A tryptophan in a helix is the landmark of this site on a C40 family peptidase from the Vibrio harveyi group. Nearby lie a strand carrying a valine and a glutamate, and loops bearing arginines and a methionine. All structures and binding effects here are predicted by computation, and none is an experimental result.

Target: MTIDYADLIGVPFVYNGRDASSALDCYGLVKELHRRRGIELPDYHTPKGDAPTIAAIMAAGKVLWRPTELQPGSVMLMRLGRYYWHVATYLGDDEFIHTSEMTGGVCVERLHTWINRIEGYYEYAGTPQP

Starting binder: LSYKERKDGVEFIFLYDEKTGIYNFKIYDDVVFSDDDDDDYDEFDRYRRRIYREFRRLRRQAFREFRRLLRQ

A model of the two together, with the target as the first chain:
């Protein structure tokens, strides 16, 4: 799988950012990467900085996703602090792309440094999973 | 255009290709922490907050320099 991400690097972070030419939040980036592959993900409103509520929204939305092997394009559900409310996209070669309030914009990091903070790897299924 | 900084074993990479208008921003480190759920002593979260504060500072600095050089 080839992931078309290069012009997204540096896009600023804003909560509920859904416009790749302006700003994205963590899910907004995942949504844009899927749109580029012809997959329209459902949209969710996320309360600014409310990790427990965002985690609950992520957990509820996860029924449309299925666990998968770690491969380019896999969506990674990750823990920040006490909650699994962060998502990223694996690029291959121990690299993932993400954005967060803490990074301030889209950047690339190494997966292995996060290995103990990853809940799982997922692909979008589009229908409720068992 | 390039701006790279290495601090405390972490490499911060900021590249800009003025022909394509494409950036490349990376944080490379090799520090791995155990799975620790104690918020008072969560070394991962403290470490990430520290390096991300530095990344945000350097990102602002890199954008300022790239804009300055492109205006010339």
């Amino acid at each position: 799988m080839t992931i078309d991400y290069a012009d997204l690097i540096g896009v600023p972070f804003v909560y509920n950012g859904r416009d790749a030419s302006s700003a994205l939040d963590c899910y907004g980036l995942v949504k844009e990467l899927h749109r580029r592959r012809g997959i329209e993900l459902p949209d969710y409103h996320t309360p600014k900085g409310d990790a427990p509520t965002i985690a609950a929204i992520m957990a509820a939305g996860k029924v449309l996703w299925r666990p998968t092997e770690l491969q380019p394009g896999s969506v990674m559900l990750m823990r920040l602090g006490r909650y699994y409310w962060h998502v990223a996209t694996y690029l291959g070669d121990d690299e993932f792309i993400h954005t967060s309030e803490m990074t301030g914009g889209v950047c690339v990091e190494r997966l292995h440094t996060w290995i103990n903070r990853i809940e799982g790897y997922y692909e979008y299924a589009g229908t409720p999973q068992p | 255009l390039s701006y790279k900084e290495r601090k405390d074993g972490v490499e911060f990479i900021f590249l800009y290709d003025e022909k394509t208008g494409i950036y490349n921003f990376k944080i490379y480190d090799d520090v791995v922490f155990s799975d620790d759920d104690d918020d008072d002593y969560d070394e991962f979260d403290r470490y990430r907050r520290r390096i991300y504060r530095e990344f945000r500072r350097l990102r602002r600095q890199a954008f300022r320099e790239f804009r300055r050089l492109l205006r010339q």

The 72-residue binder meets the target with a strand, a loop and a helix. Each design mutates the best binder so far, called the parent.

## Design 1

What follows from Y23I, F44S and R59Y? Tyr23 rests on the target's Ile9, Phe44 lies against its Trp114 and Arg117, and Arg59 hydrogen-bonds to its Gly10 backbone.

The set is expected to hurt badly. No reliable binding arrangement emerges, perhaps partly because serine cannot cover a tryptophan as phenylalanine does.

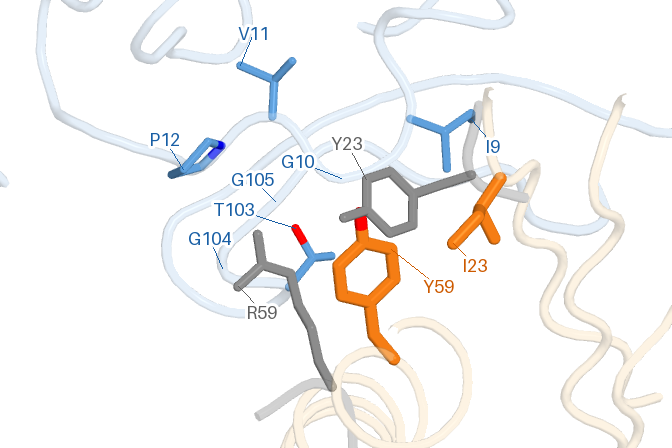
R59Y and Y23I near target Ile9, Gly10 and Thr103, with old side chains gray, new ones orange and target residues blue. These views use one predicted model apiece and draw its polar contacts as dashes; a bond that most other predictions lack is treated as absent in the text.

## Design 2

Asp35 forms salt bridges with target Arg79 and Arg117. Arg48 pairs with the target's Glu109, hydrogen-bonds to Thr113 and leans on Trp114, while Arg56 touches target Met102 and Thr103. How do D35S, R48M and R56N fare?

They are expected to hurt greatly. Ser35 only grazes the target, Met48 retains just Trp114, and Asn56 keeps only a hydrogen bond to Met102's backbone. The lost charge pairs are a plausible cause.

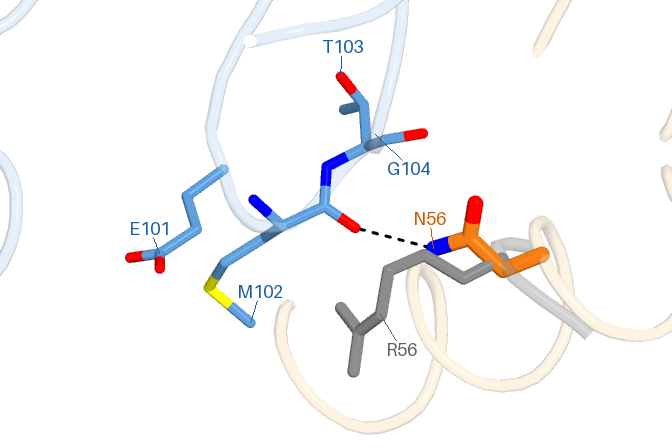
R56N beside target Met102 and Thr103.

## Design 3

What if Y23R, D35K and R59E alter the charges facing target Ile9, the Arg79 and Arg117 pair, and Gly10, respectively?

This is expected to hurt. Arg23 still meets Ile9, but Lys35 trades the salt bridges for contact with target Asn116. Glu59 loses Gly10, probably because a carboxylate cannot donate a hydrogen bond.

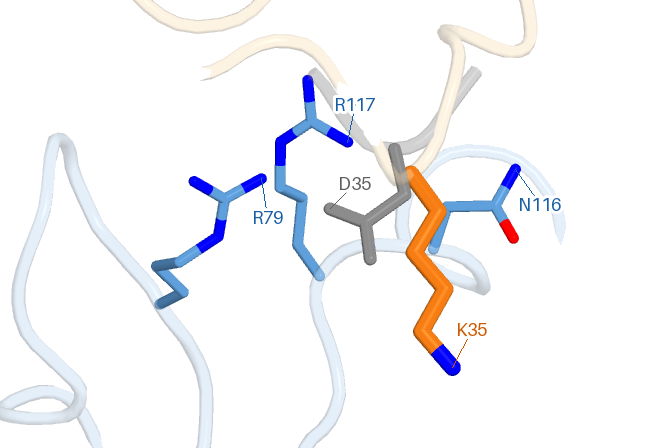
D35K with target Arg79, Asn116 and Arg117.

## Design 4

Asn24 brushes target Ile9, and Lys26 pairs with target Glu95 while lying on Val108. What do N24Y and K26Y do?

Expect them to hurt considerably. Tyr24 reaches target Ala6 and Tyr26 stays on Val108, but the salt bridge disappears, as does binder Tyr23's contact with Ile9. The added ring contact apparently cannot compensate.

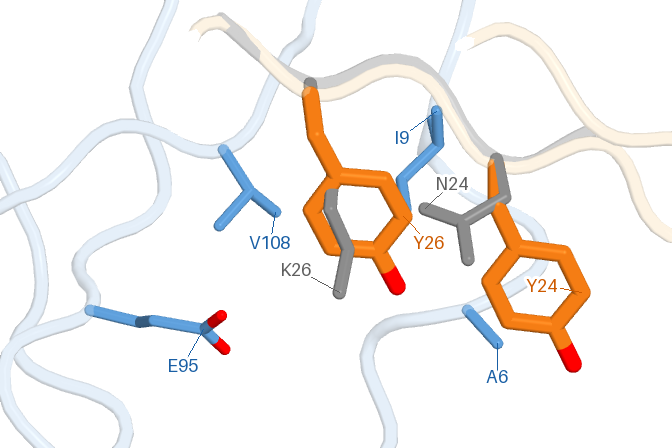
K26Y and N24Y with target Ala6, Ile9, Glu95 and Val108.

## Design 5

How do K26R, V32K and Y52F compare? Lys26 pairs with target Glu95, and Val32 touches target His112. Tyr52 lies against the target's Met102, Thr103 and Glu109, hydrogen-bonding to the last.

The trio is expected to hurt severely, and its placement is uncertain. Phenylalanine lacks the hydroxyl that bonds to Glu109, one possible reason.

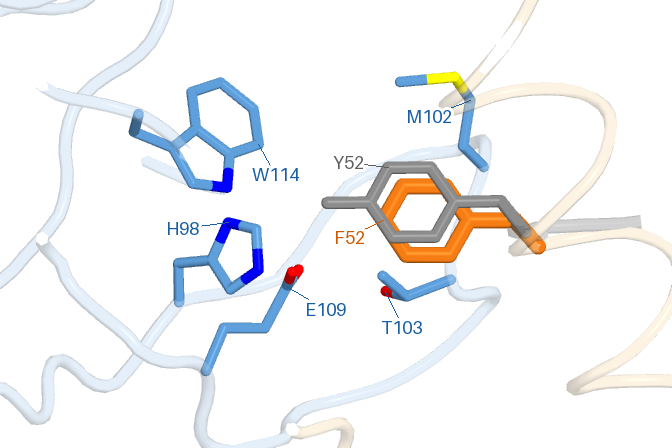
Y52F among target Met102, Thr103, Glu109 and Trp114.

## Design 6

Tyr28 hydrogen-bonds to target Glu95 and rests against Arg110. What happens when Y28N joins Y52H and R59N, at the contacts with target Glu109 and Gly10?

These mutations are expected to hurt sharply, leaving no dependable model of the complex. All can still hydrogen-bond, but the shorter side chains may not reach their partners.

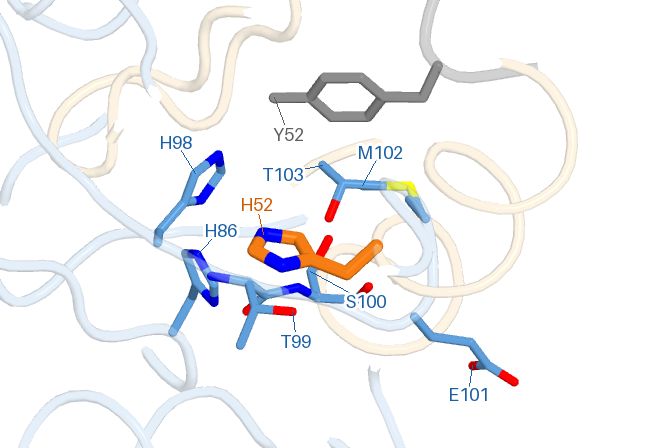
Y52H, laid onto the parent's pose, near target His98, Met102 and Thr103.

## Design 7

What about N24Q and D42N? Asn24 skims target Ile9, and Asp42 forms salt bridges with target Arg79 and Arg117.

The pair is expected to help, and this design becomes the parent. Gln24 still skims Ile9, while Asn42 gives up the salt bridges and only brushes those arginines and target Gly81. The contacts do not explain the gain.

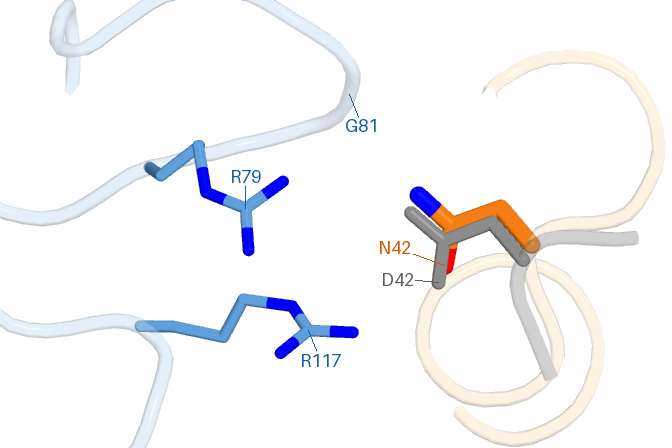
D42N with target Arg79, Gly81 and Arg117.

## Design 8

Ser2 has no lasting target contact, Tyr23 sits on target Ile9, and Val31 grazes target Thr113. Where do S2R, Y23R and V31Y lead?

They are expected to hurt heavily. Arg23 adds a hydrogen bond to the target's Asp7 backbone, and the other two gain nothing. Binder Asp30 loses its bond to target His112, and binder Asp35 its bridge to target Arg79, suggesting a disturbed loop.

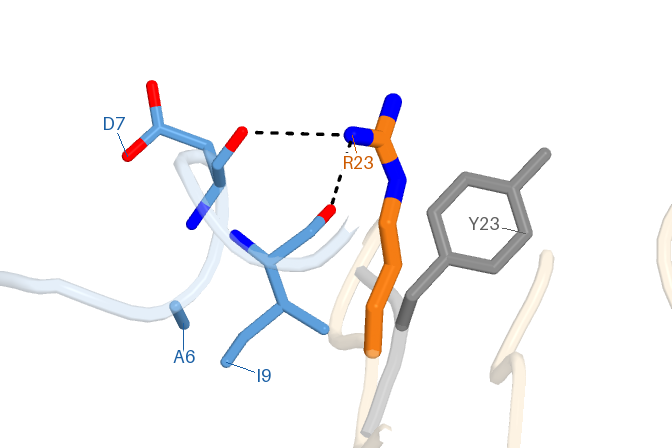
Y23R beside target Ala6, Asp7 and Ile9.

## Design 9

What comes of Y23V, K26I and V32I? The old residues touch target Ile9, Glu95 with Val108, and His112, respectively.

The combination is expected to hurt a great deal. Val23 and Ile26 keep their nonpolar contacts, but Ile32 only brushes His112 and its neighbours. As in design 4, the missing Glu95 salt bridge may contribute.

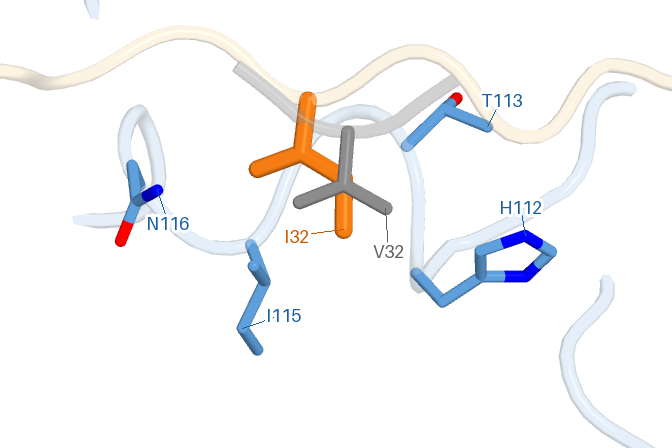
V32I with target His112, Thr113, Ile115 and Asn116.

## Design 10

Ile22 meets target Ala6, and Phe55 covers target Thr103 and Cys107. How does the binder respond to I22V and F55V?

Together they are expected to hurt badly, and no trustworthy pose is found. Valine may be too small to fill the ring's place.

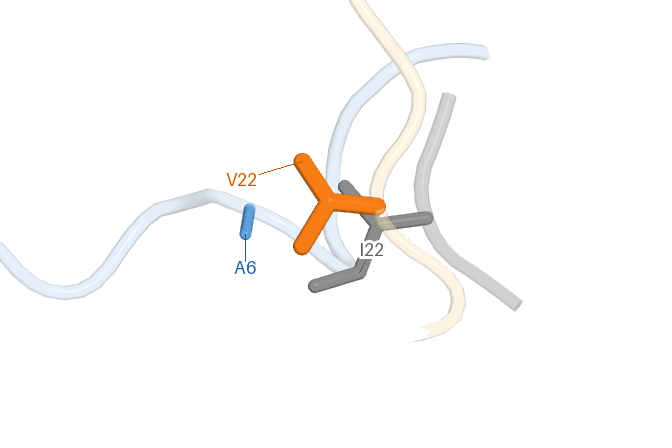
I22V beside target Ala6.

## Design 11

Phe25 nestles against target Ile9, Gly10 and Cys107, its backbone paired with Val108. Asp45 hydrogen-bonds to the target's Gly81 backbone. What do F25Y and D45K bring?

They are expected to hurt substantially. Tyr25 loses Cys107 and Lys45 loses Gly81, although binder Asp38 gains a salt bridge with target Arg82. The added hydroxyl may fit this largely nonpolar spot poorly.

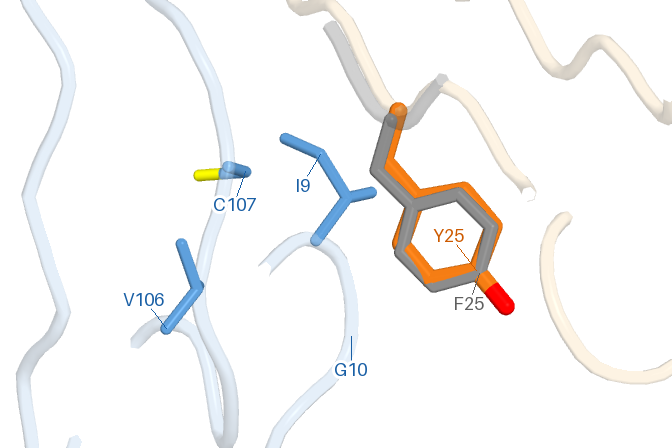
F25Y with target Ile9, Gly10, Val106 and Cys107.

## Design 12

And F25A with R48M, replacing the ring on target Ile9, Gly10 and Cys107 and the arginine on target Glu109, Thr113 and Trp114?

This pair is expected to hurt greatly. Ala25 keeps only the backbone pairing, and Met48 only Trp114. Lost packing and lost polar bonds could both be responsible.

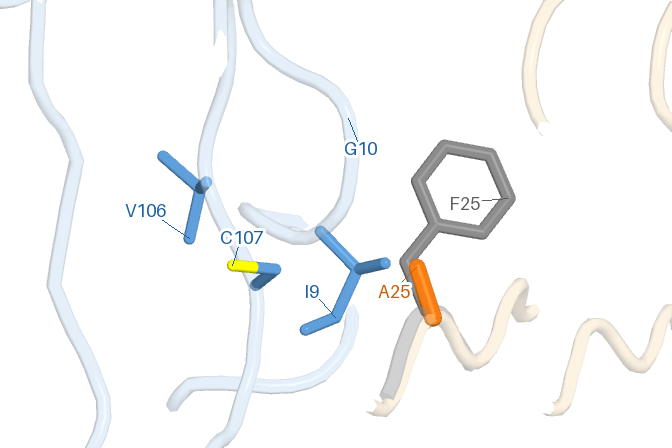
F25A with target Ile9, Gly10, Val106 and Cys107.

## Design 13

Asp30 pairs with target Arg110 and hydrogen-bonds to His112, while Arg48 pairs with target Glu109. What is the effect of D30E and R48E?

They are expected to hurt. Glu30 keeps Arg110 but loses His112, and Glu48 switches to target Arg117. That new salt bridge seems a poor substitute for the arginine's contacts.

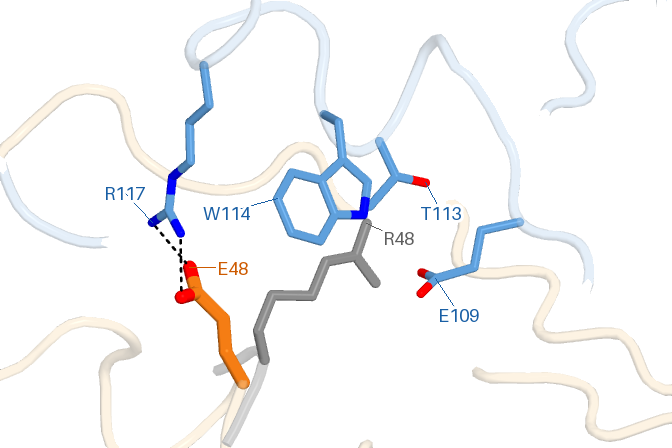
R48E among target Glu109, Thr113, Trp114 and Arg117.

## Design 14

Phe44 and Arg48 both touch target Trp114, and Phe55 covers target Thr103 and Cys107. How do F44L, R48Q and F55N turn out?

They are expected to hurt severely, with no convincing docked structure. Removing rings and a charge together probably weakens the helix's whole binding face.

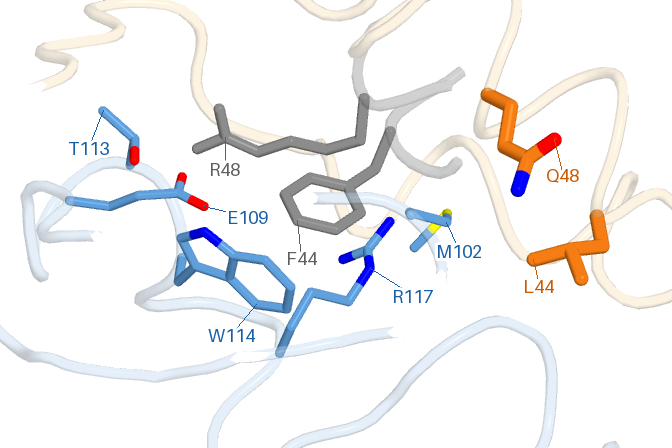
R48Q and F44L, laid onto the parent's pose, near target Glu109, Trp114 and Arg117.

## Design 15

What about I22D, K26R and S34P? Ile22 touches target Ala6, Lys26 meets target Glu95 and Val108, and Ser34's backbone bonds to target Arg117.

Predicted binding is essentially unchanged, so the parent stays. All these contacts survive, presumably because arginine preserves the charge and the bond at position 34 needs only backbone.

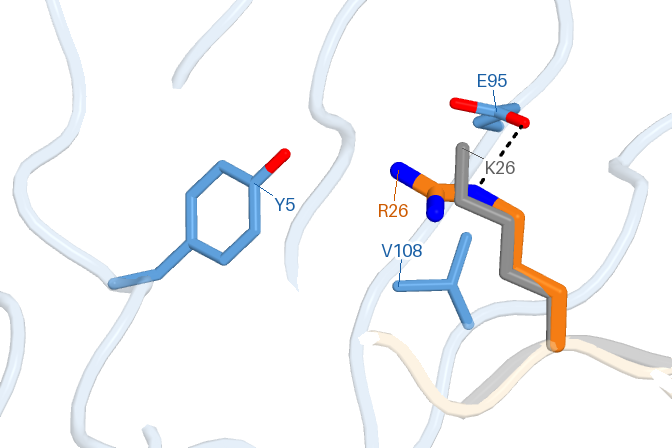
K26R with target Tyr5, Glu95 and Val108.

## Design 16

Phe33 bonds through its backbone to target Asn116, and Phe55 lies on target Thr103 and Cys107. What results from F33T and F55L?

The pair is expected to hurt badly, and the binder finds no reliable position. Leucine may not replace a flat ring at 55, though Phe33 could also support the loop.

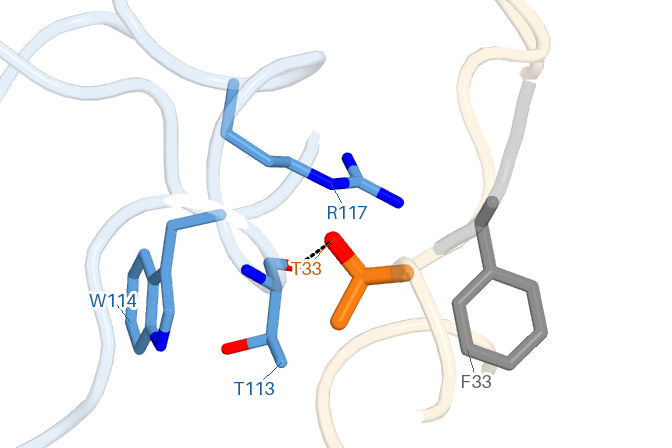
F33T near target Thr113, Trp114 and Arg117.

## Design 17

How do I22D, K26R and F63R fare? Ile22 touches target Ala6, Lys26 meets target Glu95 and Val108, and Phe63 grazes target Gly10.

They are expected to help, and all three are kept. Asp22 also reaches target Asp7, and Arg26 preserves the salt bridge. Arg63 hydrogen-bonds to Gly10's backbone, while binder Arg59 shifts to that of target Thr103. Comparison with design 15 points to F63R, though that design also carries S34P.

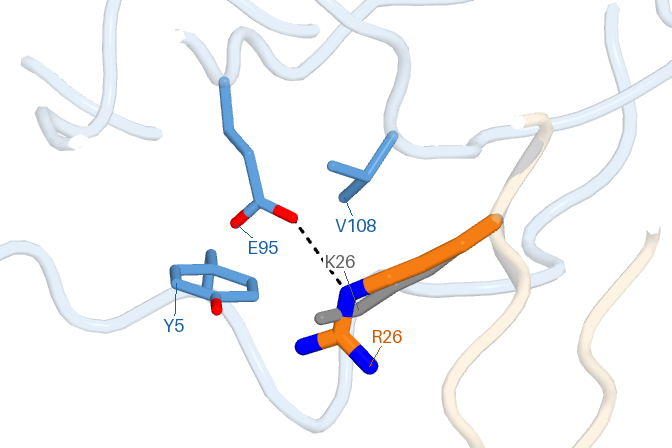
K26R beside target Tyr5, Glu95 and Val108.

## What this target wants

Design 17 is the best overall, with much better predicted binding than the start. It carries I22D, N24Q, K26R, D42N and F63R.

Final binder: LSYKERKDGVEFIFLYDEKTGDYQFRIYDDVVFSDDDDDDYNEFDRYRRRIYREFRRLRRQARREFRRLLRQ

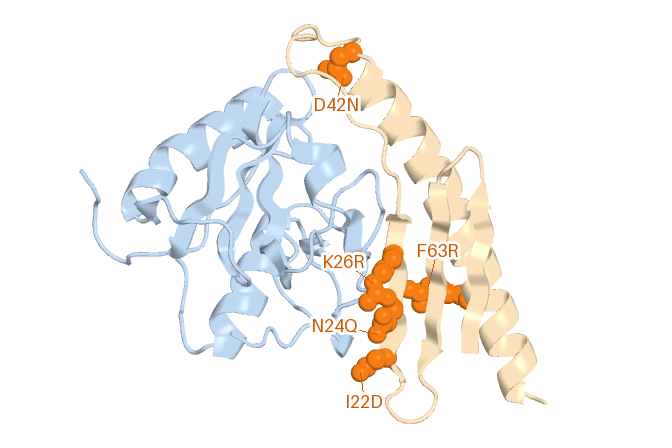
The final complex, with the target pale blue, the binder pale orange and side chains changed from the start as orange spheres.

The predictions favor a binder strand whose backbone pairs with target Val108 at positions 25 and 27. Along it they favor Tyr23 and Phe25 on the target's Ile9 patch, and lysine or arginine at 26 with Tyr28 facing target Glu95. In the loop, Asp30 suits target Arg110 and His112.

On the helix they favor phenylalanine at 44 and 55, against target Trp114 and Cys107 respectively, with Arg48 and Tyr52 bonding to target Glu109. Arginines at 56, 59 and 63 supply hydrogen bonds to the target's loop backbone.

They disfavor shrinking these rings or removing the positive charge at 26 or 48, while salt bridges to target Arg79 and Arg117 appear dispensable. Because every design combines mutations, each single-position preference remains an inference.